# Nanobody designs against an Agenet domain-containing protein

The target is an Agenet domain-containing protein from Mesangiospermae.

Target sequence: MVFRRGDQVEVSSKEDGFAGSYFPATVVSELTKEEYIVQYMTLLKEDKSGPLREIVAPDEIRPVPPEIPATGFNLRDRVDAFANDGWWVGKITGKIGAKYFVRFQSTGDEGAYSLSDLRVHQEYVNGKWVPS

Starting nanobody, numbered sequentially along the chain: QVQLQESGGGLVQAGGSLRLSCAASGSISSFDFLDWDRQAPGKQRELVATITSRGYTEYADSVKGRFTISRDNAKNTVYLQMNSLKPEDTAVYYCNALRARRLRETDFYWGQGTQVTVSS

The predicted pose of the binder on its target:
Amino acid sequence: MVFRRGDQVEVSSKEDGFAGSYFPATVVSELTKEEYIVQYMTLLKEDKSGPLREIVAPDEIRPVPPEIPATGFNLRDRVDAFANDGWWVGKITGKIGAKYFVRFQSTGDEGAYSLSDLRVHQEYVNGKWVPS
Amino acid sequence: QVQLQESGGGLVQAGGSLRLSCAASGSISSFDFLDWDRQAPGKQRELVATITSRGYTEYADSVKGRFTISRDNAKNTVYLQMNSLKPEDTAVYYCNALRARRLRETDFYWGQGTQVTVSS
């Protein structure tokens, strides 16, 4: 997949504690040898003077996944929860009222999320989106 | 830790030129972004120019065609050549150096600034 200036994308990290997380960003430019400058939509510089920018490799960037409508989730469904300025993969462990409990793959932590903060988890494999 | 010190500011008449320098106390070759920002009285700080570790440059629309950012890694120095200066360019100019990796800022340094005043 080749990205262009202005494309909305998601950026990941393989670092411990970030596996399965994706952070919204916009492509600023393609650099030589398929490196990309991205500007984050949510992450800021430490002095908060503006959005964080990063140079990322092709295996750290993907398109925004297509929306899959969901009216609810079942126990053990894989979901992404929007938290800490990004999407984090986990599994549904329960529901109380309108809140779903999600256990995160990367940290083992558990939290409560409304349906609007959840999306169906998808994998981007060989240029295609697959549900998991 | 890297320290950055700007120089080359001063008073100049409209239409004139200045060259700003930003000397670093250490290597600048590994920073992903080397920037010049400016802040005019009563305004927010704005990005003026950036040069990346790969040589990509980007400029604010207000300075395109008049300003040129460059760097000399051997001298650990970033430059801003400012031509066709206008009174609207009056500001404190700051250089800064950024490395970000794995969704976070890992290193960020910036200088004390240098005043540029453009008289009409």
């Amino acid at each position: 997949m080749v990205f262009r200036r202005g494309d909305q994308v998601e950026v990941s990290s393989k670092e411990d504690g970030f596996a399965g997380s994706y952070f919204p960003a916009t492509v600023v430019s393609e650099l030589t040898k398929e490196e990309y400058i991205v500007q984050y939509m949510t992450l800021l510089k430490e002095d908060k003077s503006g959005p964080l920018r990063e140079i990322v490799a092709p295996d750290e960037i993907r398109p925004v996944p297509p929306e899959i409508p969901a009216t609810g989730f079942n126990l053990r469904d894989r979901v992404d929860a929007f938290a800490n300025d990004g999407w984090w993969v986990g599994k549904i462990t329960g529901k109380i009222g309108a809140k779903y409990f999600v256990r995160f793959q990367s940290t083992g932590d558990e939290g409560a999320y409304s349906l609007s903060d959840l999306r169906v988890h998808q994998e981007y494999v060989n240029g295609k989106w697959v549900p998991s | 830790q890297v320290q950055l010190q700007e120089s080359g500011g001063g008073l100049v008449q409209a239409g004139g030129s200045l060259r700003l320098s930003c000397a670093a106390s250490g290597s600048i070759s590994s920073f992903d972004f080397l920037d010049w920002d400016r802040q005019a009285p009563g305004k927010q700080r704005e990005l003026v120019a950036t040069i990346t570790s790969r040589g990509y440059t980007e400029y604010a629309d207000s300075v395109k065609g008049r300003f040129t950012i460059s760097r000399d890694n051997a001298k650990n120095t970033v430059y801003l050549q400012m031509n066709s200066l206008k009174p609207e360019d009056t500001a404190v100019y700051y250089c800064n150096a950024l490395r970000a990796r794995r969704l976070r800022e890992t290193d960020f340094y910036w200088g004390q600034g240098t005043q540029v005043t453009v008289s009409s």

All structures and binding outcomes here are computed predictions, untested by experiment.

## Tyrosine in place of Asp32, isoleucine in place of Leu103

For binding to the target, this pair of replacements is predicted to be harmful. In the starting binder, Asp32 in CDR1 rests against target Ile55. Leu103 in CDR3 sits among target Val11, Ser13, Phe18, Phe23 and Tyr40 and makes a backbone hydrogen bond to Glu54. The variant cannot be placed reliably, and neither replacement can be singled out. The starting design remains the current lead.

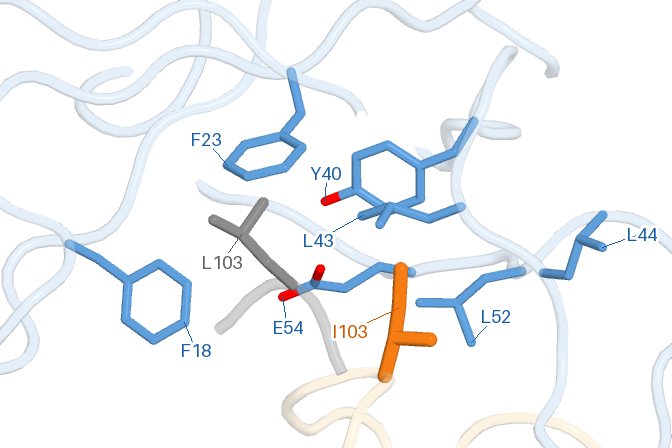
Isoleucine (orange) in place of Leu103 (gray), overlaid on the starting pose, with target residues including Phe18, Phe23 and Tyr40 in blue. These views use one predicted model apiece and draw its polar contacts as dashes; a bond that most other predictions lack is treated as absent in the text.

## Serine in place of Thr106

Once serine stands in place of Thr106, the binder is expected to hold the target more loosely. This CDR3 threonine has no stable target contact, so the contacts do not explain why losing one methyl group leaves the binding mode uncertain. Thr106 stays.

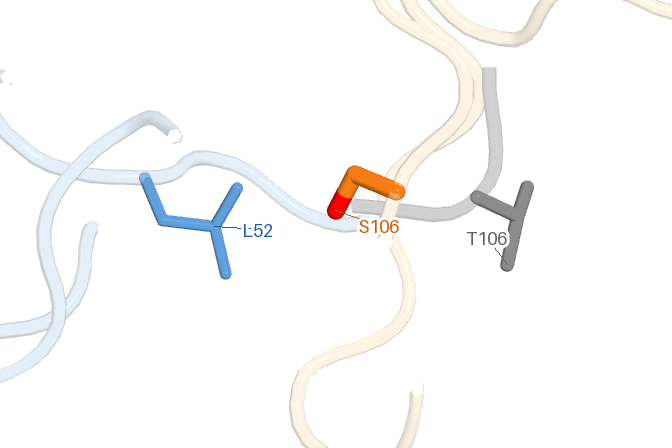
Serine in place of Thr106, with target Leu52.

## Leucine in place of Asp32, lysine in place of Arg54

The computed call on this pair is worse. Binder Asp32 touches target Ile55, while Arg54 in CDR2 lies against target Leu31 and forms a salt bridge with Glu35. Leucine might suit a hydrophobic neighbor and lysine keeps the charge, yet no dependable complex emerges, and both are dropped.

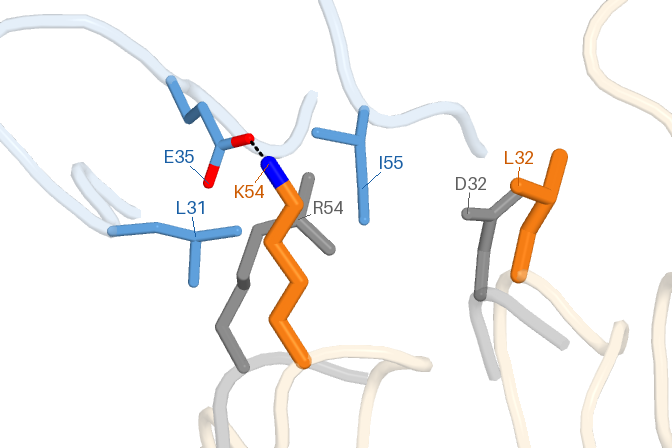
Lysine in place of Arg54 and leucine in place of Asp32, with target Leu31, Glu35 and Ile55.

## Proline in place of Asp107

Proline in place of Asp107 makes the binder a worse predicted partner, with no settled orientation on the target. Asp107 makes no lasting target contact, so the cost may lie in proline restricting the CDR3 backbone. The current lead is unchanged.

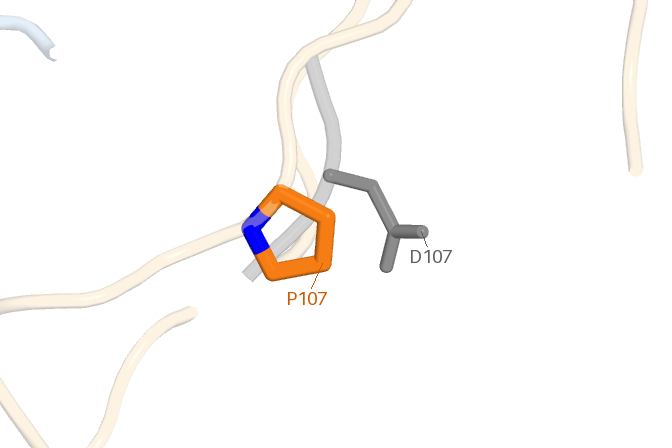
Proline in place of Asp107, with no target residue near enough to show.

## Tryptophan in place of Arg54

For modelled binding, tryptophan in place of Arg54 is harmful, and arginine stays. The variant's placement is unresolved. Its bulky ring cannot reproduce the salt bridge to target Glu35 and may fit poorly beside target Leu31.

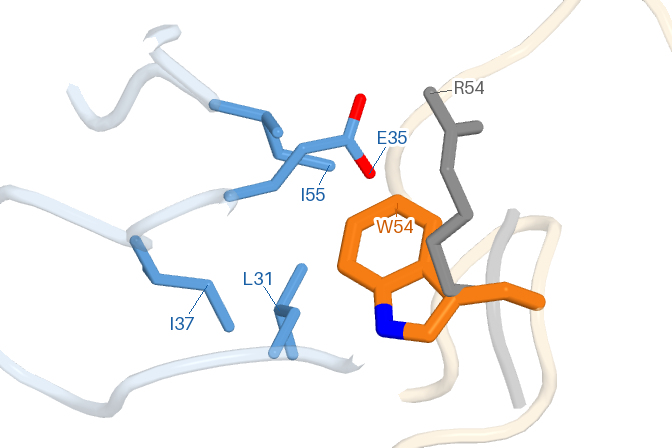
Tryptophan in place of Arg54, overlaid on the earlier pose, with target Leu31, Glu35, Ile37 and Ile55.

## Tyrosine in place of Arg54

With tyrosine in place of Arg54, the binder is predicted to bind about as before. Tyrosine keeps the contact with target Leu31, reaches Ile55 and hydrogen bonds to Glu35, suggesting that a well-placed neutral donor can substitute for the salt bridge. Binder Leu103 also gains target Leu43, and binder Phe108 gains target Lys45. The current lead keeps arginine.

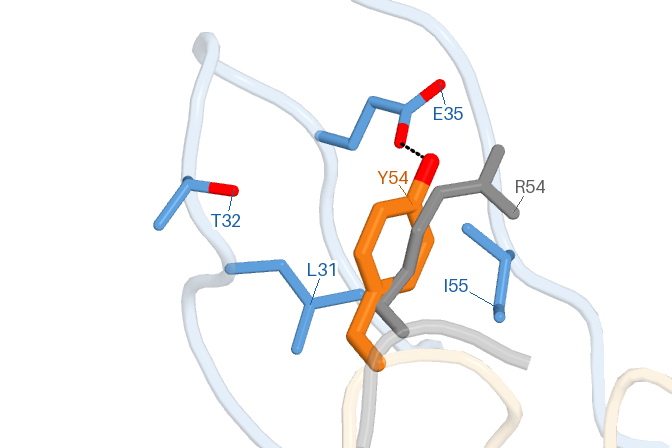
Tyrosine in place of Arg54, with target Leu31, Thr32, Glu35 and Ile55.

## Glutamate in place of Arg54 and Phe108, threonine in place of Tyr56

The predicted verdict on these three replacements is worse. In the current lead, Tyr56 hydrogen bonds to target Arg5 and covers Ser29, Leu31 and Ile37. Binder Arg54 and Phe108 meet target Glu35 and Asp47, respectively, so both new glutamates could face repulsion. The design gives no trustworthy structure to confirm this and is set aside.

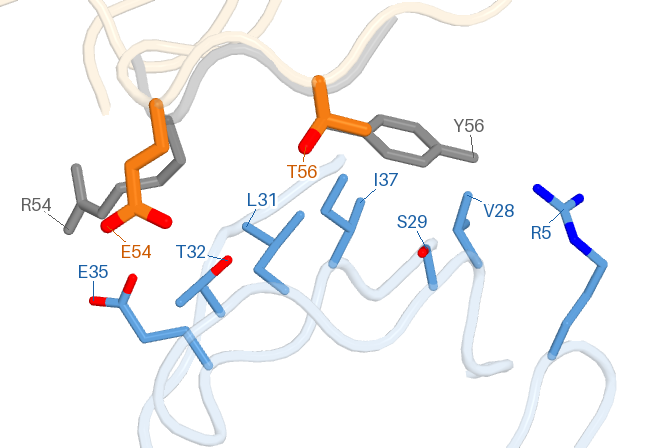
Threonine in place of Tyr56 and glutamate in place of Arg54, overlaid on the earlier pose near target Arg5, Leu31 and Glu35.

## Tyrosine in place of Phe33, asparagine in place of Glu105

These replacements make the binder's expected binding worse. Binder Phe33 lies against target Ile37, Arg53 and Glu54, and binder Glu105 hydrogen bonds to the backbone of target Glu46 despite their like charges. Asparagine would relieve that repulsion, while tyrosine's hydroxyl may crowd its site. With the complex unresolved, the cause stays open, and neither is kept.

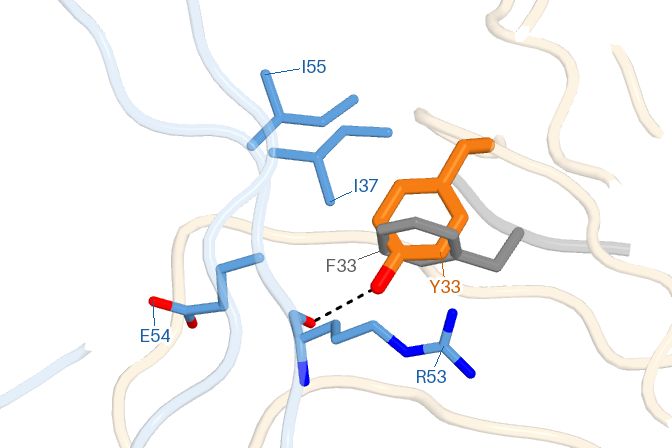
Tyrosine in place of Phe33, with target Ile37, Arg53, Glu54 and Ile55.

## Aspartate in place of Thr50, tryptophan in place of Leu103

For predicted binding, this combination is detrimental. Binder Thr50 only grazes target Arg53, whereas Leu103 occupies a largely aromatic target pocket that may be too small for tryptophan. The design finds no convincing fit, the aspartate may share the blame, and the current lead stands.

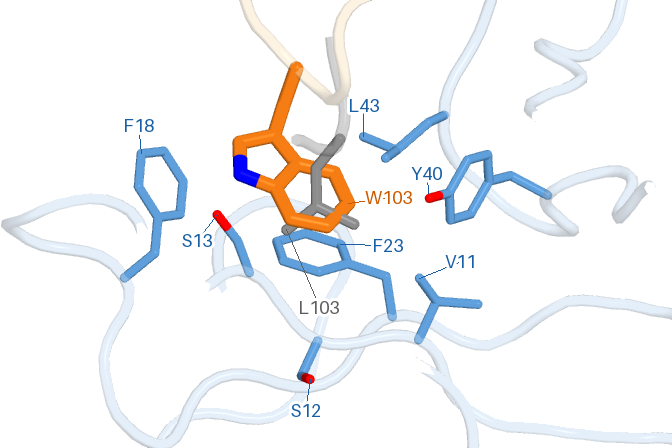
Tryptophan in place of Leu103, with target Val11, Phe18, Phe23 and Tyr40.

## Valine in place of Ala100, glycine in place of Leu103

Once both replacements are made, the binder is predicted to bind more tightly, and this design becomes the current lead. Binder Ala100 merely brushes target Leu52, Arg53 and Glu54, while valine settles against Glu54. Glycine gives up leucine's pocket contacts and only skims target Glu15 and Phe18.

Binder Arg104 now contacts and hydrogen bonds to target Tyr40, and binder Arg54 reaches target Ile55. Binder Arg102 loses its backbone hydrogen bond to target Glu54, and binder Glu105 loses both its hydrogen bond and its like-charge approach to target Glu46. Glycine's flexibility may let CDR3 rearrange, though its effect cannot be separated from valine's.

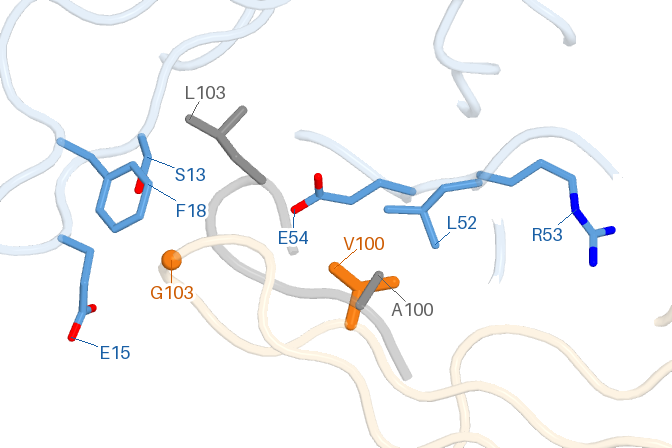
Glycine in place of Leu103 and valine in place of Ala100, with the old binder overlaid on the new pose near target Glu15, Phe18 and Glu54.

## Serine in place of Val100, aspartate in place of Phe108

The computed call here is worse, and neither replacement is kept. Serine scarcely reaches target Glu54, where valine sits snugly. Binder Phe108 rests on target Glu46 and Asp47, whereas aspartate brings a probably unfavorable negative charge beside Asp47. Binder Arg102 also leaves target Glu15, bonds to the backbone of target Ser12 and takes over target Tyr40 from binder Arg104.

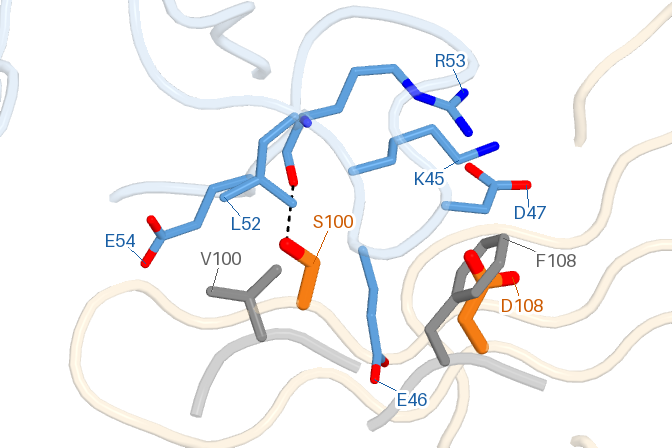
Aspartate in place of Phe108 and serine in place of Val100, with target Glu46, Asp47, Leu52 and Glu54.

## Glycine in place of Tyr56, valine in place of Leu98 and Phe108

Together these replacements make the binder's predicted binding far better, and all three enter the current lead. Glycine sheds tyrosine's contacts, including the hydrogen bond to target Arg5, keeping only a glancing touch on Leu31. Nearby, binder Thr52 gains target Ile37, and binder Glu58 meets target Val28 and hydrogen bonds to Ser29.

Binder position 98 shifts from target Leu52 to Lys45, and position 108 trades target Glu46 for Lys45 while keeping Asp47. Binder Phe33 and Arg102 lose target Ile55 and Glu15, respectively. Smaller side chains may let the surfaces seat better, but no single replacement can be credited.

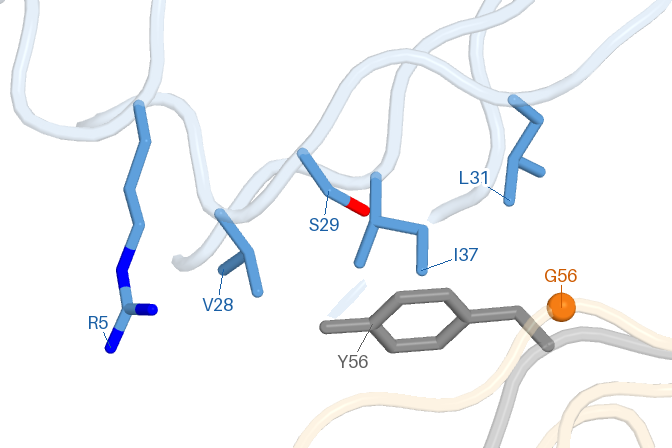
Glycine in place of Tyr56, with target Arg5, Val28, Ser29, Leu31 and Ile37.

## Glutamine in place of Phe33, glutamate in place of Val100

For binding, this pair is predicted to be very harmful, and it is discarded. Binder Phe33 covers target Ile37, Arg53 and Glu54, and binder Val100 touches target Leu52 and Glu54. No reliable complex results, plausibly because polar groups replace nonpolar packing and an acid lands beside Glu54.

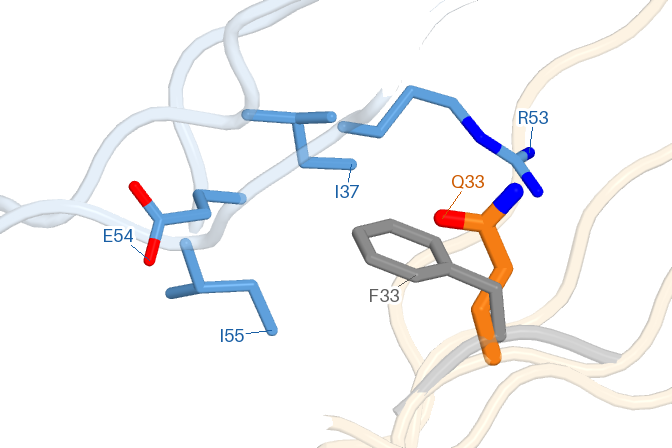
Glutamine in place of Phe33, overlaid on the earlier pose, with target Ile37, Arg53, Glu54 and Ile55.

## Valine in place of Glu58

With valine in place of Glu58, the binder is expected to bind more tightly, and the design becomes the current lead. Glutamate forms a salt bridge with target Arg5, hydrogen bonds to Ser29 and touches Val28. Valine keeps only Val28, while binder Phe33 regains target Ile55. A nonpolar match may be worth more here than polar bonds that must repay the cost of stripping water from a charge.

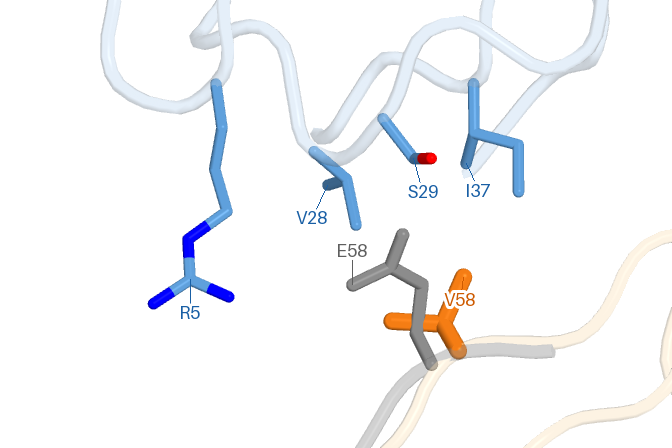
Valine in place of Glu58, with target Arg5, Val28, Ser29 and Ile37.

## Serine in place of Phe33, methionine in place of Glu105, isoleucine in place of Thr106

The predicted verdict on this design is far worse, and its binding mode is undefined. Serine removes the ring spanning target Ile37 and Arg53 through Ile55. Binder Glu105 has no consistent partner, but Thr106 hydrogen bonds to the backbone of target Glu46, which isoleucine's side chain cannot do. Either loss could matter, and the current lead stands.

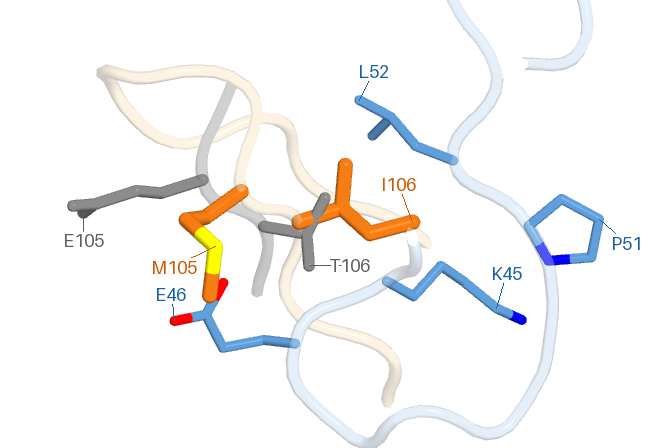
Isoleucine in place of Thr106 and methionine in place of Glu105, overlaid on the earlier pose near target Lys45, Glu46 and Leu52.

## Valine in place of Gly56, proline in place of Val108

These replacements make modelled binding far worse, with no credible placement, and neither is retained. Valine adds branching where binder Gly56 just grazes target Leu31, and proline constrains the backbone where binder Val108 meets target Lys45 and Asp47. Either may distort its loop.

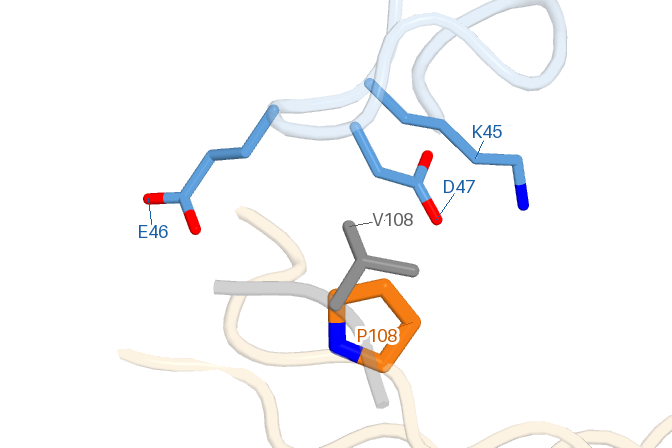
Proline in place of Val108, with target Lys45, Glu46 and Asp47.

## Tyrosine in place of Arg54, asparagine in place of Val58, aspartate in place of Arg102

For computed binding, this set is severely harmful and leaves the complex unresolved. Tyrosine forfeits the salt bridge to target Glu35, asparagine puts a polar group by target Val28, and aspartate reverses a charge that lightly touches target Glu15. Tyrosine alone is tolerated in the starting design, which hints at the other two replacements, although its surroundings have since changed.

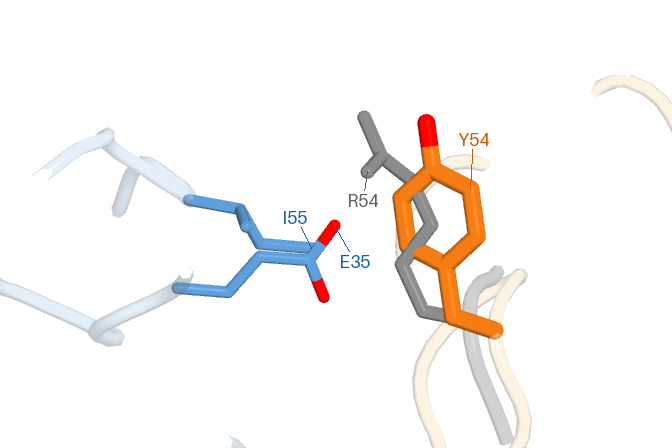
Tyrosine in place of Arg54, overlaid on the earlier pose, with target Glu35 and Ile55.

## The final design and what the target favors

The best design carries Gly56, Val58, Val98, Val100, Gly103 and Val108. It has a confidently modelled interface and is predicted to bind far better than the start.

Final sequence: QVQLQESGGGLVQAGGSLRLSCAASGSISSFDFLDWDRQAPGKQRELVATITSRGGTVYADSVKGRFTISRDNAKNTVYLQMNSLKPEDTAVYYCNAVRVRRGRETDVYWGQGTQVTVSS

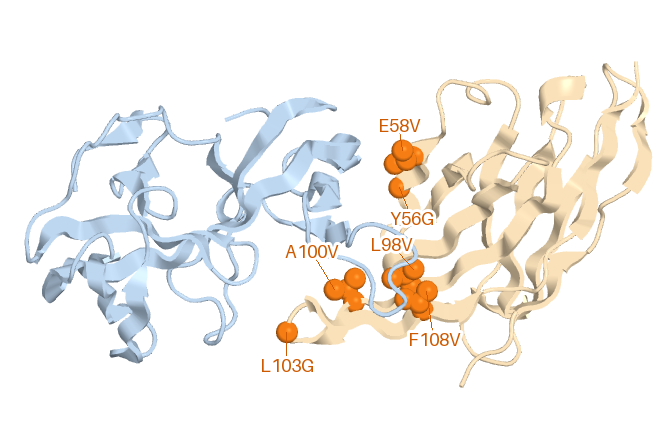
The final complex, with the target pale blue, the binder pale orange and side chains that differ from the start as orange spheres.

The predictions favor nonpolar binder side chains along the target's strands: Phe33 over target Ile37 and Arg53 through Ile55, Val100 on target Leu52 and Glu54, and Val58 on target Val28. Binder Thr52 adds contact with target Ile37 and Ile55. Complementary polar groups surround this core. Binder Asp35 and Thr50 engage target Arg53, binder Arg54 pairs with target Glu35, and framework Asp61 pairs with target Arg5. Binder Arg104 lies against target Phe18, Tyr40 and Leu52 while bridging to Glu54.

At the target loop from Lys45 to Ser49, the models favor compact valines at binder positions 98 and 108, with hydrogen bonds from binder Arg45, Asn96, Thr106 and Trp110. Glycines at binder positions 56 and 103 accompany predicted gains despite removing extensive contacts, though neither is tested alone.

The predictions disfavor tryptophan at binder position 54, serine at 106 and proline at 107. On the weaker evidence of combined replacements, they also argue against more polar residues at 33 and 100, proline at 108, and acidic side chains facing target Glu15, Glu35, Asp47 or Glu54.